# Nanobody mutations against a STAS domain protein

The target is a STAS domain-containing protein from Chromobacteriaceae.

Target sequence: MALSIIAGHEQTIYQAAQWRAELDAALRSGEDILLDLSAIEEIDCAGAQVLLWLQREGARLERRVELLSPSRALGAFLLLMGMEDELAFTRGGGGDGS

Starting nanobody, numbered sequentially along the chain: EVQLVESGGGLVQPGGSLTLSCAASGFTVSDYDMAWYRQAPGKKRELVAGITGRRTLLYMDSVKGRFTISRDNAKNSVYLQMNSLRAEDTAVYYCARLANPRDMLLGRALSWGQGTLVTVSS

Modelled complex:
């Protein structure tokens, strides 16, 4: 069974602990995770670290974690920070049709 | 006093639609995590959809793409739009107030509504 999660609009230092707790609870439930990132309008390094952690922890637990449909704000942030290659987006991801 | 009052249940044919409403009083819905659960006869109560205070939306796979949870802060209400209903969606649906996402996934609510019956039958 899979759990579909749609991330909220703001994922910065002020949300990072809560967001990580939400995603950790989902990982511990034993469900595969489909994380929709299309609604993110604001993100910082703390928010990006939550995504990196989720990807690594999912891999460590051999859990399927799919990062879907990155928003324009997320894509721009990753480009600015040189982090495009650190996150793997699955089919249906946003951006310039890559 | 905290109250959650569900409405909108009923009998519907397969492929049909219903909108469930949960009117909250005694608290502000945006201050809590809110969710819909359902319980079919002889089954455990299961999470259907959730919305956190920060608007993270969660759906079980069996309802994704068919059900939509939403919140109207002005009416202090939560809704579940159910489309493409199937016989296996037949259950009593409960609105719940939750302290956090872990409790949501464990089914440990602070408050429960009375439930509204949804029957999907041809």
């Amino acid at each position: 069974m899979a759990l579909s999660i749609i991330a909220g609009h703001e994922q910065t230092i002020y949300q990072a602990a809560q967001w990580r707790a939400e995603l950790d609870a989902a990982l511990r439930s034993g469900e595969d995770i489909l994380l929709d990132l299309s609604a993110i309008e604001e993100i910082d390094c703390a928010g990006a670290q939550v995504l990196l952690w989720l990807q690594r922890e999912g891999a460590r637990l051999e859990r399927r974690v799919e990062l879907l449909s990155p928003s324009r704000a997320l894509g721009a942030f990753l480009l600015l920070m040189g982090m495009e290659d650190e996150l793997a987006f699955t089919r249906g991801g946003g951006g310039d049709g890559s | 006093e905290v109250q959650l009052v569900e409405s909108g249940g009923g009998l519907v044919q397969p492929g049909g639609s219903l909108t469930l409403s949960c009117a909250a009083s005694g608290f502000t819905v945006s201050d809590y995590d809110m969710a819909w659960y359902r319980q079919a006869p002889g089954k455990k109560r299961e999470l259907v959809a959730g919305i956190t205070g920060r608007r993270t939306l969660l759906y079980m796979d069996s309802v994704k793409g068919r059900f939509t949870i939403s919140r109207d802060n002005a009416k202090n209400s939560v809704y579940l739009q159910m489309n493409s209903l199937r016989a296996e969606d037949t259950a009593v649906y409960y609105c719940a107030r939750l302290a956090n996402p872990r409790d949501m996934l464990l089914g440990r609510a602070l408050s429960w509504g009375q439930g509204t019956l949804v029957t999907v039958s041809s």

All structures and binding effects here are computed, and none has been measured.

## CDR2 and CDR3 against the target's strand and helix

The first step, L57F in CDR2, is a predicted loss against the starting design. Binder Leu57 forms a backbone hydrogen bond with Ile6 on a target strand and also packs against it. With phenylalanine, the binder cannot be placed reliably, perhaps because the ring fits poorly beside the paired backbones.

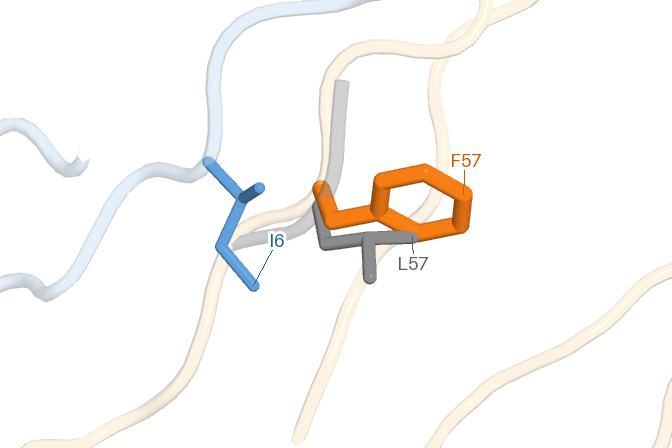
L57F beside target Ile6, with the old side chain gray, the new one orange and the target blue. Here and below, any dashes link polar atoms that lie close in one sampled model; the text goes by what most predictions agree on, which may be fewer bonds.

P101M, in CDR3, brings a predicted gain and enters the running best. Methionine rests against Glu22 on the target helix, as proline does, while contact with target Leu3 passes from binder Leu58 to binder Met60. A more flexible residue may let the binder settle differently, though the contacts offer no clear cause.

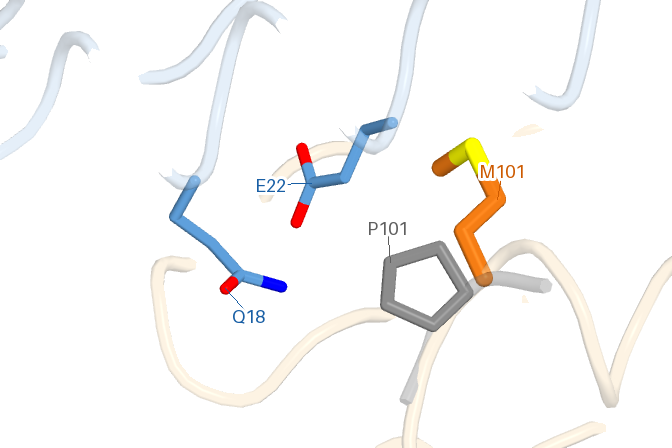
P101M with target Gln18 and Glu22.

The calculation strongly disfavors T56K in CDR2. Binder Thr56 only grazes target Ile5, Ile6, Gly8 and Glu22, and lysine leaves no trustworthy model of the complex. Despite the nearby acid, a long, charged side chain may be hard to accommodate between strand and helix.

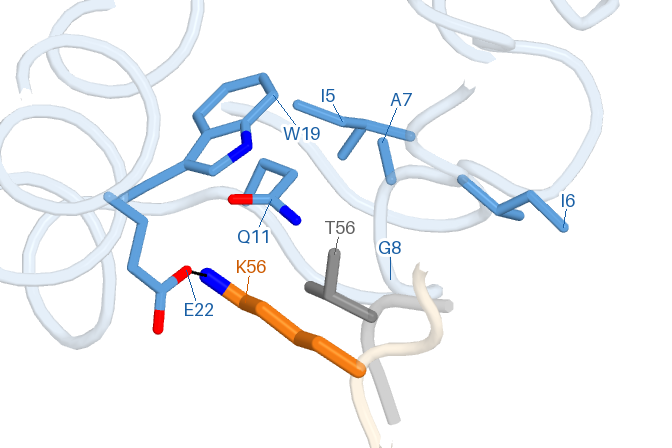
T56K among target residues including Ile5, Ile6, Trp19 and Glu22.

Y59S, further along CDR2, is predicted to destabilize the complex. The backbone hydrogen bond to target Ser4 survives, which suggests that the tyrosine side chain contributes something of its own.

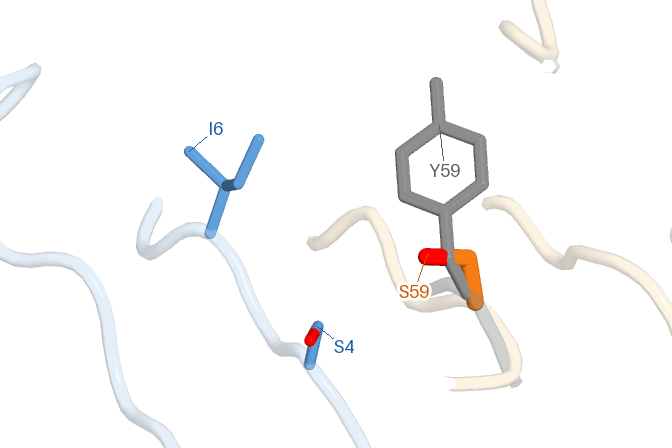
Y59S beside target Ser4 and Ile6.

Y59Q is also a predicted loss, again with the backbone bond to target Ser4 intact. A longer polar side chain apparently cannot stand in for the aromatic ring either.

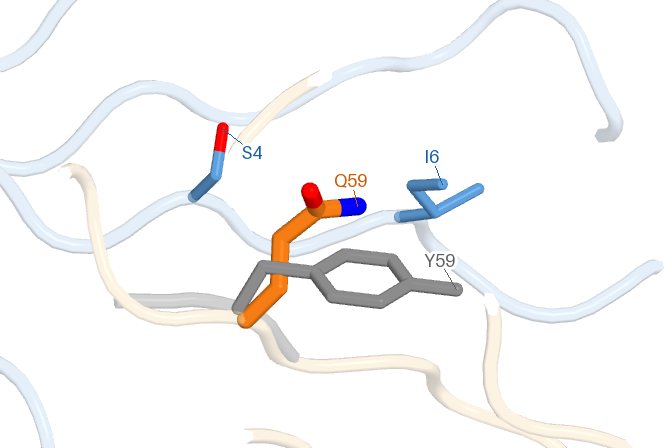
Y59Q beside target Ser4 and Ile6.

Back in CDR3, M101S is disfavored. Serine still touches target Glu22, and binder Thr52 gains packing and a hydrogen bond there, but binder Met60 loses target Leu3. Position 101 may need more nonpolar surface than serine offers, and methionine stays.

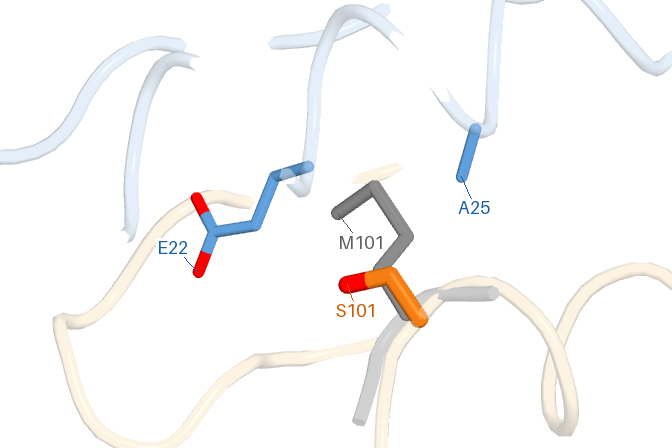
M101S with target Glu22 and Ala25.

L58Y in CDR2 gives a large predicted loss. Binder Leu58 lies against target Ile5, whereas the tyrosine variant has no dependable placement. A bulky ring with a polar tip probably suits this aliphatic contact poorly.

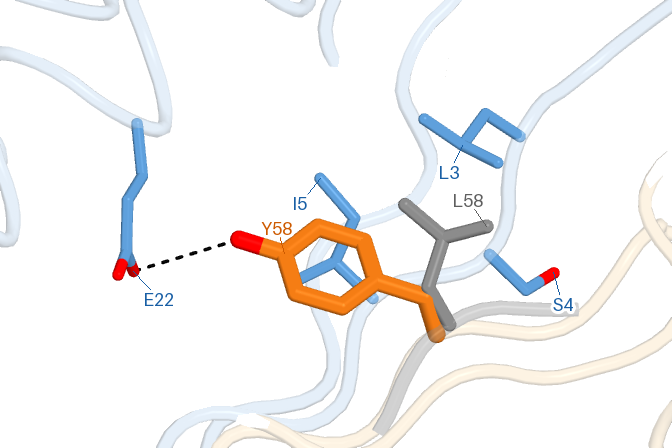
L58Y with target Leu3, Ser4, Ile5 and Glu22.

## The CDR2 tip and the residues that follow it

R54L is strongly favored by the calculation and joins P101M in the running best. Binder Arg54 packs against target Gln15 and Gln18; leucine keeps both and adds target Trp19. Covering the tryptophan with a compact hydrophobic group, with no charge to bury, plausibly explains the gain. Elsewhere, binder Thr52 gains packing and a hydrogen bond with target Glu22, while binder Asp61 loses its backbone bond to target Ala2 and binder Leu105 leaves target Ala26.

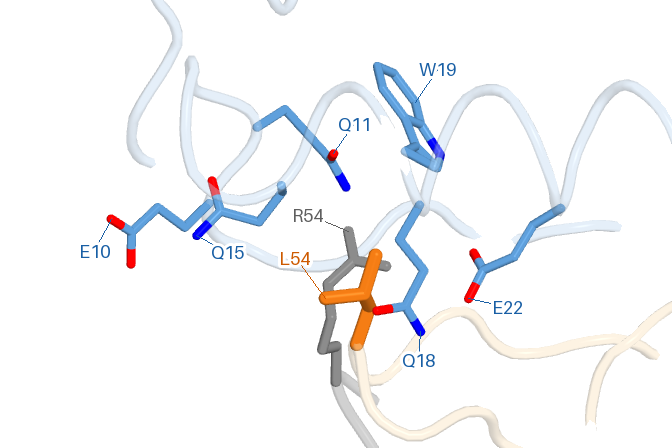
R54L near target residues including Gln15, Gln18 and Trp19.

Y59A is predicted to destabilize the complex greatly. In the running best, binder Tyr59 now packs against target Ile6 as well as pairing with target Ser4, and alanine keeps only the pairing. Binder Leu58 and Met60 also lose target Ile5 and Leu3, respectively, although binder Asp61 regains its bond to target Ala2. The ring seems to support packing along the strand.

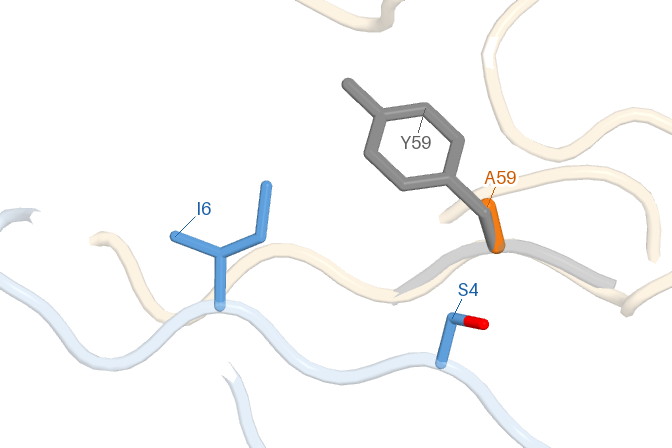
Y59A beside target Ser4 and Ile6.

A predicted loss follows T56Q. Binder Thr56 now hydrogen-bonds to target Glu22; glutamine keeps that partner, bonds to target Trp19 and packs against target Ile5 and Ala7. However, binder Met60 loses target Leu3 and binder Met101 loses target Ala25. The longer side chain may win local contacts at the expense of the overall fit.

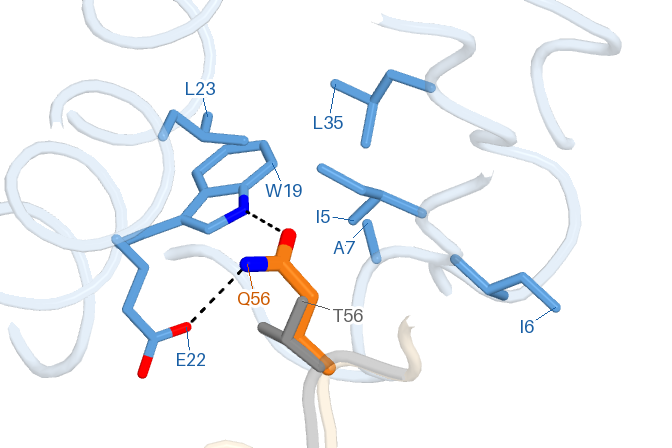
T56Q among target residues including Ile5, Ala7, Trp19 and Glu22.

## CDR3 along the helix

M101V leaves predicted binding about the same, so the running best keeps methionine. Both side chains contact target Glu22 and Ala25, consistent with a site that accepts different hydrophobic shapes. Binder Asp61 recovers its backbone bond to target Ala2, while binder Met60 and Leu105 lose target Leu3 and Ala25, respectively.

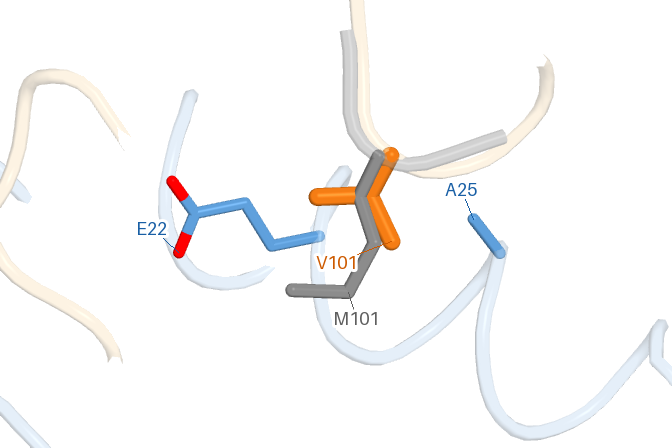
M101V with target Glu22 and Ala25.

The calculation disfavors R102F. Binder Arg102 hardly reaches target Ala25, whereas phenylalanine packs against it, so the contacts do not explain the loss. Possibly much of the ring remains exposed to water, where arginine is better suited.

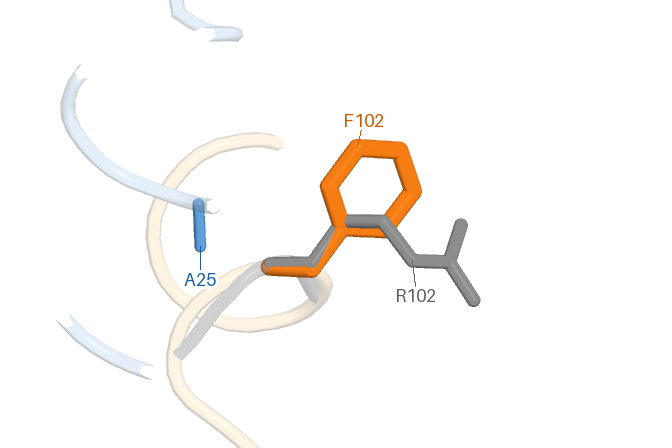
R102F beside target Ala25.

## Around target Glu22 and across both loops

T52N+T56Y+L58K produces a large predicted loss. It replaces binder Thr52 and Thr56, both hydrogen-bonded to target Glu22, and binder Leu58, which touches target Ile5. No reliable arrangement of the complex emerges. Larger side chains may crowd this region, but the blame cannot be assigned to any single mutation.

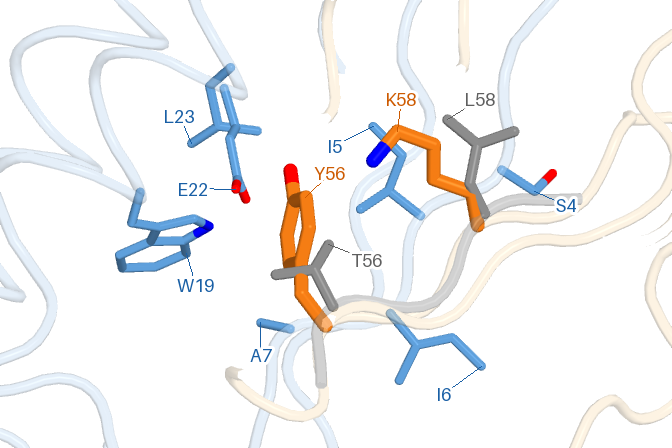
T56Y and L58K from this step, with target residues including Ile5, Trp19 and Glu22.

L54N+T56M+L105I is strongly disfavored. Binder Asn54 gives up leucine's packing against target Gln15, Gln18 and Trp19, making only glancing contacts. Binder Met56 trades the hydrogen bond to target Glu22 for packing against that residue and target Ile5. In CDR3, position 105 shifts from target Leu3 and Ala25 to Ala26 and Ser29, and binder Met60 and Met101 also lose contacts. Lost hydrophobic cover and lost hydrogen bonding may both matter, but this step cannot separate them.

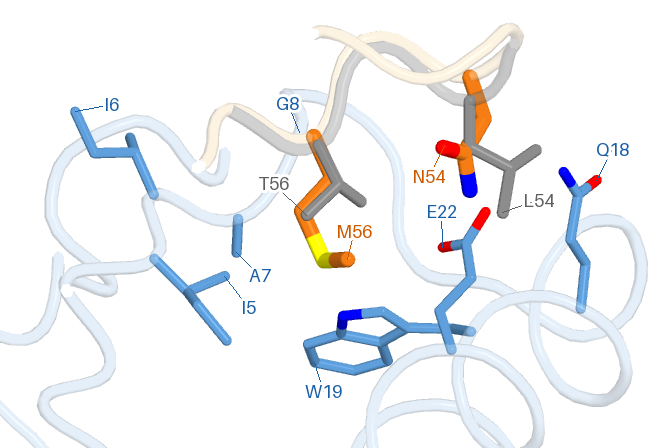
L54N and T56M from this step, with target residues including Ile5, Gln18, Trp19 and Glu22.

T52S+G53T+R55N is predicted to stabilize the complex, and these CDR2 mutations all enter the running best. Binder Ser52 retains the hydrogen bond to target Glu22 without threonine's packing. Binder Thr53 hydrogen-bonds to target Gln18, where glycine has no lasting contact, and binder Asn55, like arginine, only brushes target Ile6 and Gly8. The new bond is a plausible contributor, though no mutation here is tested alone.

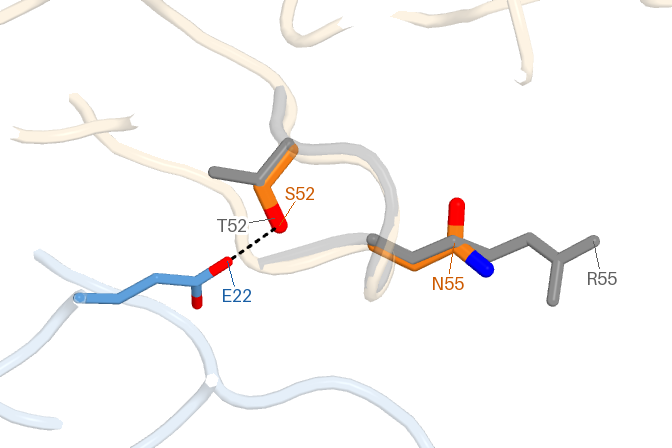
T52S and R55N from this step, with target Glu22.

For S52K+Y59T+R102M, the predicted loss is large. In the running best, binder Ser52 bonds to target Glu22, binder Tyr59 engages target Ser4 and Ile6, and binder Arg102 lies near the similarly charged target Arg28. The variant cannot be positioned with confidence, so its contacts are unknown. Any relief of charge repulsion appears to be outweighed, with the individual effects unresolved.

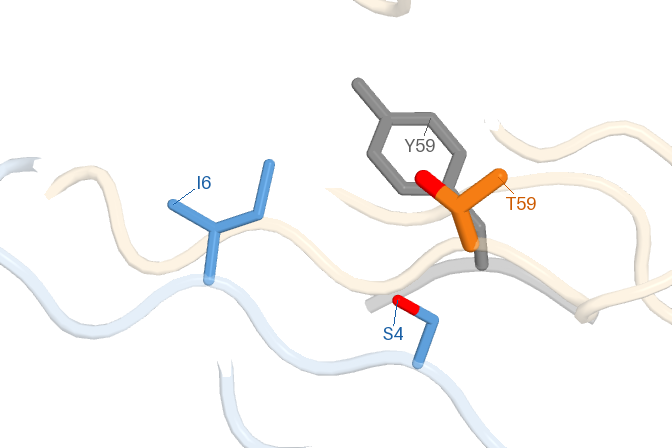
Y59T from this step, beside target Ser4 and Ile6.

A99E, in CDR3, is roughly neutral in the calculation and is not carried forward. Neither alanine nor glutamate makes a persistent contact with the target, which probably explains the indifference.

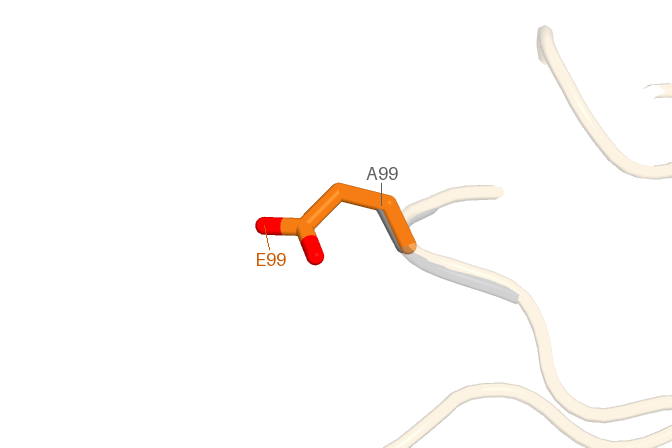
A99E, with no target residue close enough to be drawn.

## The whole interface

The best design of the series carries T52S+G53T+R54L+R55N+P101M. It shows a large predicted gain over the starting nanobody, and its interface is modelled with confidence.

Final sequence: EVQLVESGGGLVQPGGSLTLSCAASGFTVSDYDMAWYRQAPGKKRELVAGISTLNTLLYMDSVKGRFTISRDNAKNSVYLQMNSLRAEDTAVYYCARLANMRDMLLGRALSWGQGTLVTVSS

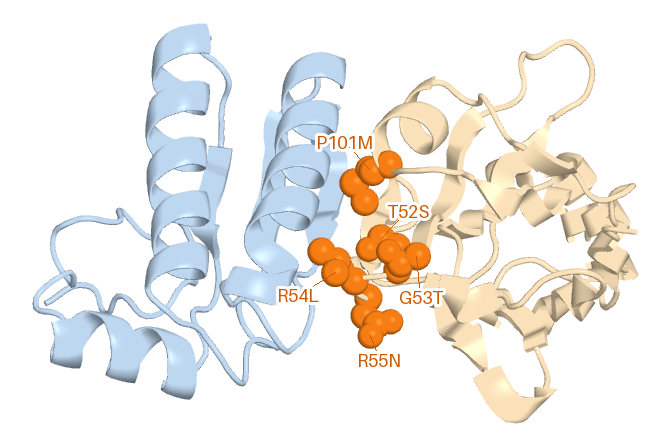
The final complex, with the target pale blue, the binder pale orange and side chains that differ from the start as orange spheres.

Along the target strand, the predictions favor backbone pairing backed by side-chain packing. Binder Leu57, Tyr59 and Asp61 pair with target Ile6, Ser4 and Ala2, respectively, while binder Met60 and Lys64 add framework contacts. Leucine is preferred to the aromatic residues tried at binder positions 57 and 58, whereas position 59 favors tyrosine's ring over alanine, serine or glutamine.

On the target helix, the predictions favor a hydrophobic binder residue at 54 against target Trp19, with small hydroxyl-bearing neighbors: serine or threonine at 52 and threonine at 56 for target Glu22, and possibly threonine at 53 for target Gln18. In CDR3, methionine or valine suits position 101, and binder Leu105 bridges target Leu3, Ala25 and Ala26. The calculations argue against long side chains at binder position 56, proline or serine at 101 and phenylalanine at 102, even where such a mutation adds local contacts.